Researcher: The target is L-ectoine synthase from Teredinibacter turnerae, and the site is a surface made mostly of strands and loops.

Its sequence is: MIVRNLTEARDSNRRIVSPDGNWESTRMLLKDDKMGFSFHITTIYKGADFRMHYQNHLESVYCVRGRGEVETLADGKKYPIEPGTLYILDKHDEHMLRAFEEMEMACVFNPPLNGTEVHNAEGAYELNAEAL

The starting design is a 65-residue helical minibinder: SEIERRLARAERNIRIVEKQLREVRAAIARGGSATDAQMRRLMNLESAHAQLQALRAEYRAMLAQ

The two are predicted to dock like this:
Amino acid sequence: MIVRNLTEARDSNRRIVSPDGNWESTRMLLKDDKMGFSFHITTIYKGADFRMHYQNHLESVYCVRGRGEVETLADGKKYPIEPGTLYILDKHDEHMLRAFEEMEMACVFNPPLNGTEVHNAEGAYELNAEAL
Amino acid sequence: SEIERRLARAERNIRIVEKQLREVRAAIARGGSATDAQMRRLMNLESAHAQLQALRAEYRAMLAQ
């Protein structure tokens, strides 16, 4: 049995703030927990409008609160985000994420650290705080 | 304003990163040397700290105009 509390996790090294100032993410479940996926609570700050591309991991994102939009860059389609929205980057989709109001998201990544893809632009990804 | 909100956010995030830097540096000192994992964490935090300070400076410059 593993039990963790978000408030406690935010007061620890599990809390990661983005270098670009657009988001923060708290790592609730990590590779070392041996579940085969990561579970993160991510806050997207109001007014954020930024590009993301997780080439090594699939991502499922559930909106707990807030309002925004996700745009897939491959086809330019835009999807509204509101509480209860689940969006799934099932093809390692490069996307824009926009927060019209601050959003809180439950994020699942699988695999937690190693995807089956090879990525040549790894220097452009978020810093890997999971390498504690 | 929008810029004022972004500045306040950058300042808060700098405080978070600075606390985490103090904590990882203290852990390294207690262990006598940095593990590979601690070294990567230190490098990531220093990079994030520098980038957030640059954002803060940019927002301050915008507000001074």

How do they meet?

Modeller: Everything here, structures and outcomes alike, is a model's prediction, plausible but untested by experiment. On binder helix 1, Asn13 and Ile16 lie against target Val17, and Lys19 forms a salt bridge with target Asp11. Helix 2 covers target Pro19.

Researcher: What does A48T, in helix 2, do?

Modeller: It is favored by the calculation and becomes the parent, the design that further mutations build on. Both alanine and threonine rest against target Pro19. The larger, branched threonine may fill the space beside that ring more fully.

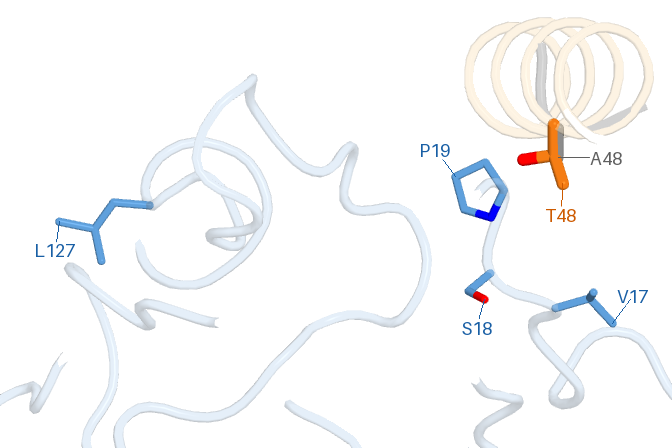
A48T, with the old side chain in gray, the new one in orange, and target Val17, Ser18, Pro19 and Leu127 in blue. In every panel, a dashed line is a polar contact in that particular model; a bond that most other predictions lack is treated as absent in the text.

Researcher: How about R5E/V24L/G31A/A61E?

Modeller: The calculation is indifferent, so the parent stays. Binder Arg5 loses its contact with target Lys46 on becoming glutamate, and the other mutated positions have no lasting target contact before or after. Elsewhere, some hydrogen bonds are traded for other contacts.

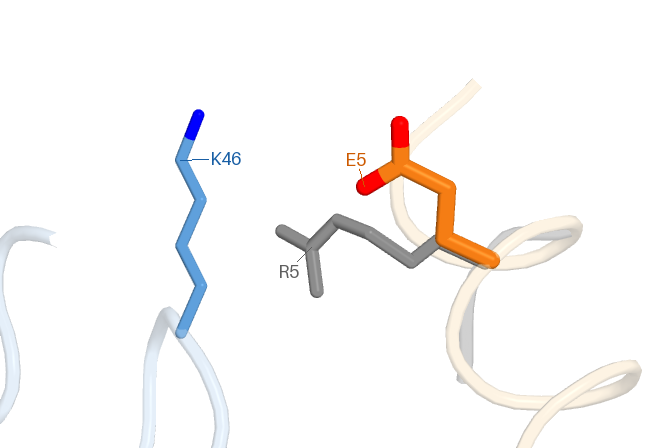
R5E beside target Lys46.

Researcher: And reversing a charge on helix 2 with R40E?

Modeller: That comes out level and is not kept. Binder Arg40 only grazes target Thr116, whereas glutamate sits against it and forms a hydrogen bond. Binder Arg6 meanwhile loses its hydrogen bond to the target Gly47 backbone, perhaps offsetting the gain.

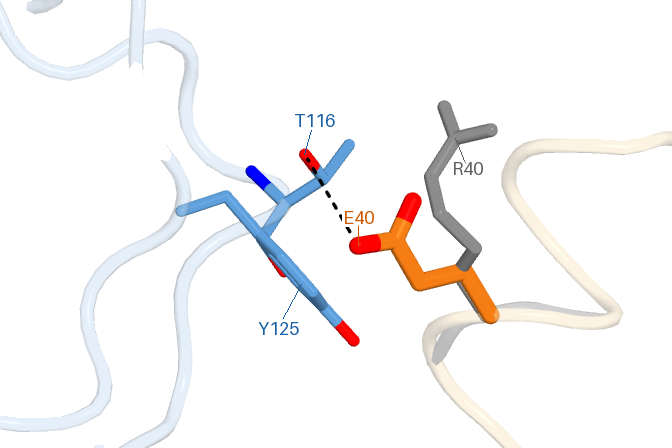
R40E with target Thr116 and Tyr125.

Researcher: What happens with I16V, in helix 1?

Modeller: It is neither favored nor disfavored, and Ile16 stays. Valine is one carbon smaller but still reaches target Arg15 and Val17, so that carbon seems dispensable.

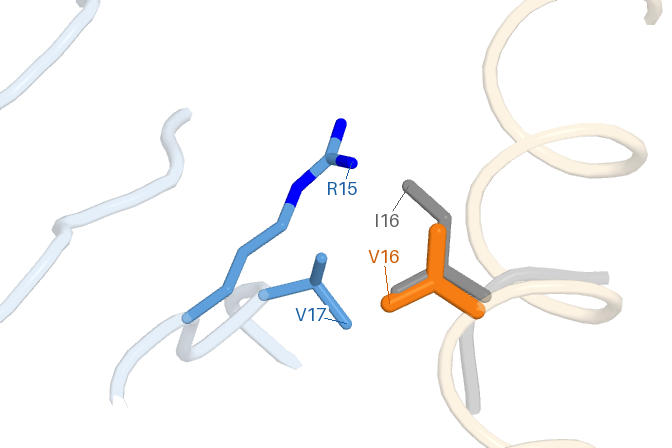
I16V with target Arg15 and Val17.

Researcher: What about R40S?

Modeller: The result is about the same, leaving the parent in place. Serine brushes target Thr116 and Leu132, much as arginine brushes Thr116. The long, charged side chain appears to contribute little here.

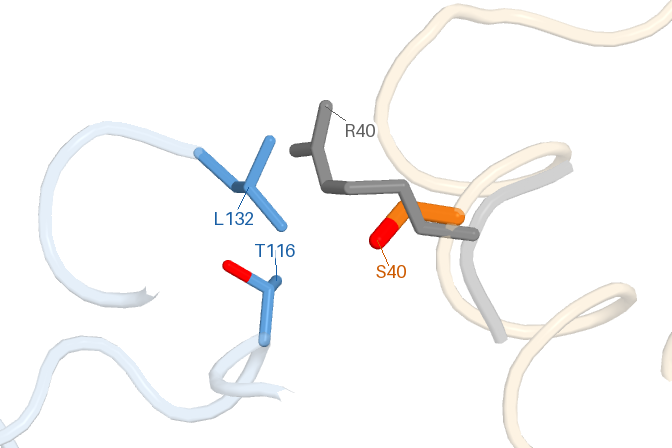
R40S near target Thr116 and Leu132.

Researcher: How does the trial of N13M/I16V/R40E/T48I go?

Modeller: The calculation disfavors it, and it is dropped. Binder Met13 gives up asparagine's hydrogen bond to target Tyr45, though it touches that residue, Val17 and Gly21. Binder Ile48 adds target Leu127, Val16 keeps the same partners, and Glu40 meets target Thr116, whose backbone loses a hydrogen bond from binder Asn44. I16V and R40E are each neutral alone, which points to N13M, T48I or the combination, without separating them.

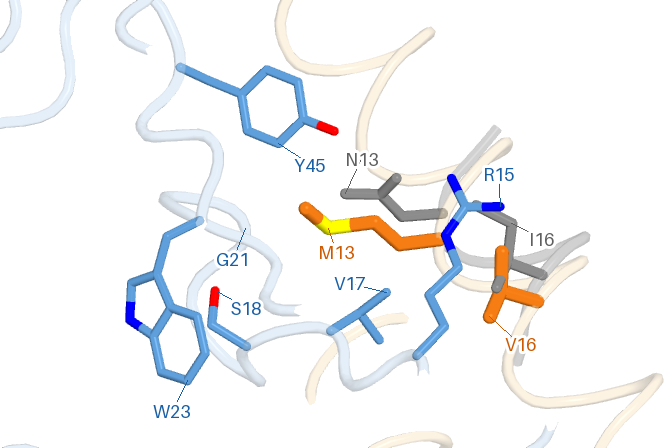
N13M and I16V among target Arg15, Val17, Gly21, Trp23 and Tyr45.

Researcher: And R5E/R6K/R40E/H49L?

Modeller: It ties with the parent, which stays. Binder Glu5 keeps only a faint contact with target Lys46, and Lys6 lacks arginine's bond to target Gly47. Binder Glu40 skims the surface, and position 49 remains off the interface. New contacts between binder Ala37 and target Glu130 may compensate for the losses.

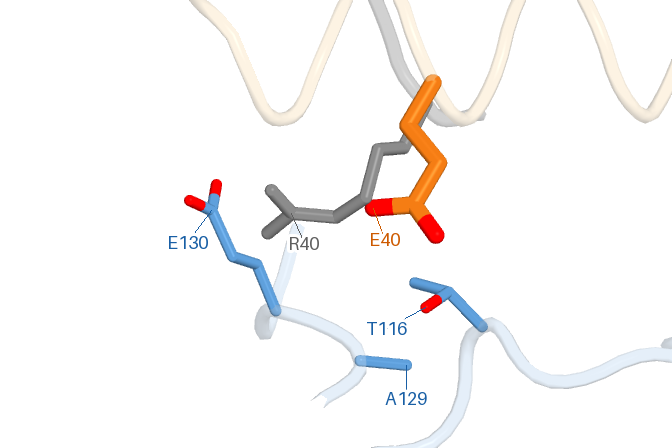
R40E near target Thr116, Ala129 and Glu130.

Researcher: What does N13F do on helix 1?

Modeller: This mutation is favored by the calculation and joins A48T in the parent. Binder Asn13 touches target Val17 and hydrogen-bonds to Tyr45. Phenylalanine forgoes the bond but nestles among target Val17, Gly21, Trp23, Glu24 and Tyr45, while binder Arg9 gains a hydrogen bond to the Gly21 backbone. A flat, rigid ring probably suits this partly aromatic patch. Flexible methionine reaches less of it, although its accompanying mutations prevent a clean comparison.

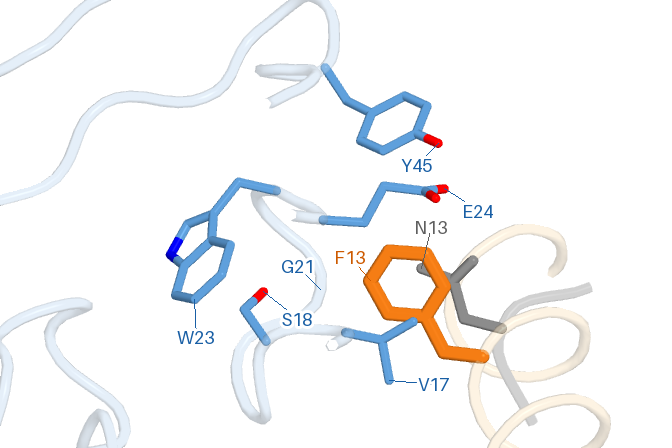
N13F among target Val17, Gly21, Trp23, Glu24 and Tyr45.

Researcher: How about R5E/S33G/R40E/R41Y?

Modeller: The set is slightly favored, and all four are carried forward. Binder Tyr41 keeps arginine's contact with target Asn13 and adds Leu127 and Leu132, nonpolar partners suited to a ring. Binder Glu40 settles against target Thr116 and Leu127, and binder Gln38 now reaches Leu132, though binder Phe13 loses target Glu24. Position 5 and loop position 33 make no stable target contact before or after. The small gain cannot be assigned to any single mutation.

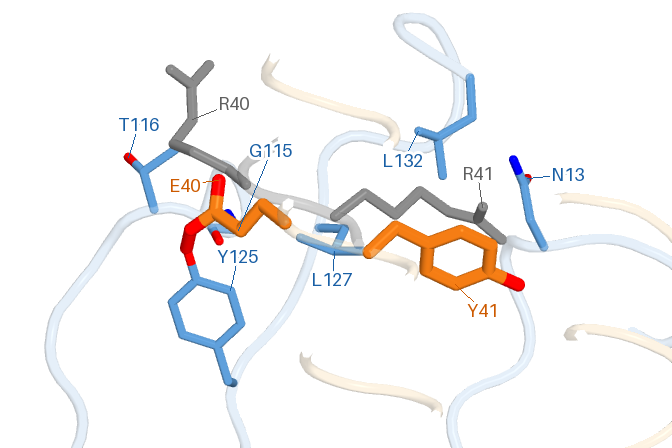
R40E and R41Y with target Asn13, Thr116, Leu127 and Leu132.

Researcher: What comes of Q38Y, in helix 2?

Modeller: The calculation has no real preference, so Gln38 remains. Either side chain lies against target Leu132. The ring finds no additional partner, and new contacts from binder Ala37 and Asn44 bring no evident benefit.

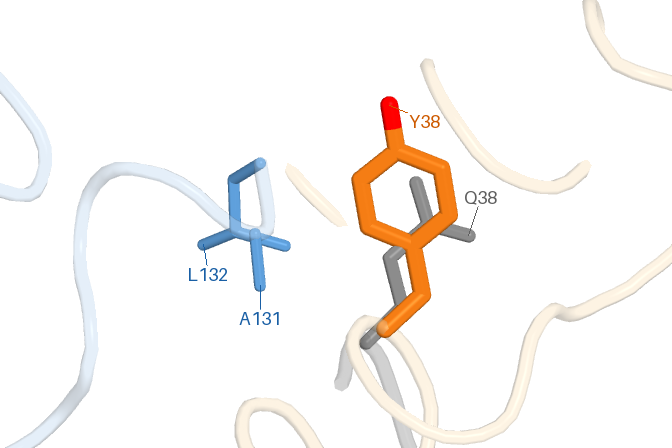
Q38Y beside target Ala131 and Leu132.

Researcher: And restoring arginine with Y41R?

Modeller: It makes little difference, and the parent keeps Tyr41. Arginine retains target Asn13 but loses both leucines, while binder Glu40 gains a hydrogen bond to target Thr116. Tyrosine's leucine contacts therefore look dispensable, and are unlikely to explain the earlier gain alone.

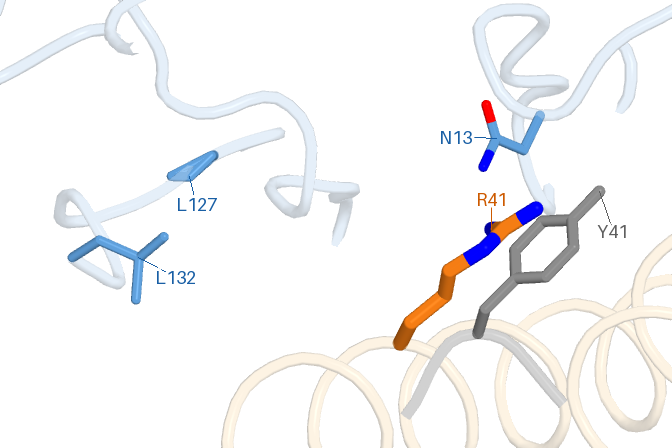
Y41R with target Asn13, Leu127 and Leu132.

Researcher: What about R6L, early in helix 1?

Modeller: The trial is neutral, so Arg6 stays. Leucine's side chain cannot make arginine's hydrogen bond to the target Gly47 backbone, and it finds no lasting contact. Binder Arg12 gains a salt bridge to target Glu24 and a hydrogen bond to Tyr45, possibly balancing this loss and that of helix 2's contacts with target Leu132.

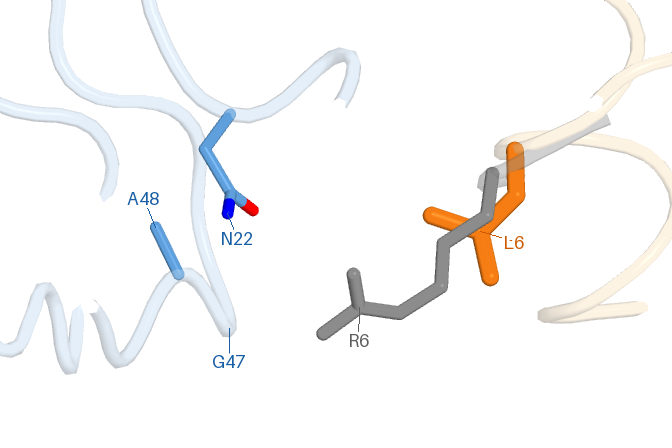
R6L near target Asn22, Gly47 and Ala48.

Researcher: How does V24I/G33S/Y41L/N44S fare?

Modeller: It is about even with the parent and is not adopted. Binder Leu41 holds on to target Asn13 but not the leucines. Binder Asn44 rests on target Tyr125, whereas the shorter serine merely grazes Val118. Positions 24 and 33 stay off the interface. New hydrogen bonds from binder Arg12 and Glu40 may make up the difference.

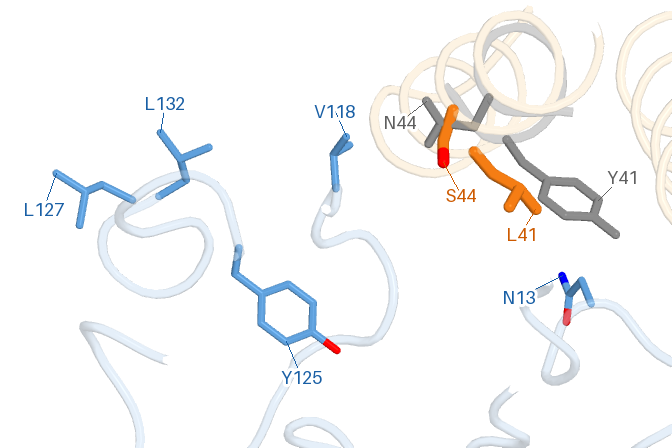
Y41L and N44S with target Asn13, Val118, Tyr125, Leu127 and Leu132.

Researcher: And V24I/Y41R/H49L/Q53E?

Modeller: The calculation favors neither design, so the parent stands. Binder Arg41 trades the leucines for a hydrogen bond to the target Asn13 backbone and contact with target His119. It also approaches target Arg27, where like charges may repel. The other mutated positions do not engage the target.

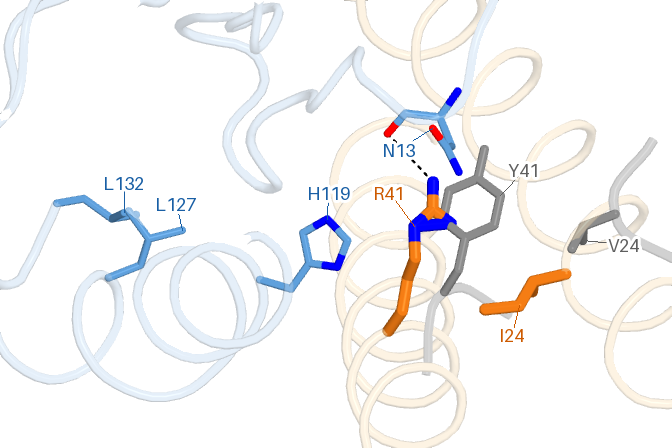
Y41R and V24I, shown with target Asn13, His119, Leu127 and Leu132.

Researcher: Which design is best overall?

Modeller: The one carrying R5E/N13F/S33G/R40E/R41Y/A48T. The calculation favors it over the start by a wide margin, and its interface is predicted with confidence.

Its sequence is: SEIEERLARAERFIRIVEKQLREVRAAIARGGGATDAQMEYLMNLESTHAQLQALRAEYRAMLAQ

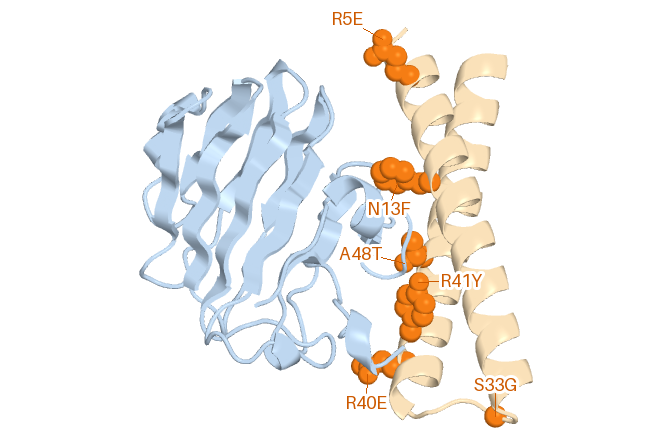
The final complex, with the target in pale blue, the binder in pale orange and side chains that differ from the start as orange spheres.

Researcher: So what does this target want from a binder?

Modeller: The predictions most clearly favor an aromatic ring at binder position 13, against target Val17, Trp23 and Tyr45, and threonine over alanine at 48, against target Pro19. Each helps as a single mutation.

Around them, binder position 16 accepts isoleucine or valine against target Arg15 and Val17. The modelled interface also retains binder Lys19's salt bridge to target Asp11, binder Gln20's bond to the target Arg15 backbone, and binder Gln51 and Leu52 over Pro19, though no trial tests these.

Binder positions 6, 38, 40 and 41 tolerate quite different side chains, so an extra contact there need not improve predicted binding. The combination to avoid is N13M/I16V/R40E/T48I: adding nonpolar bulk at 13 and 48 is not automatically favored, and side-chain shape probably matters too.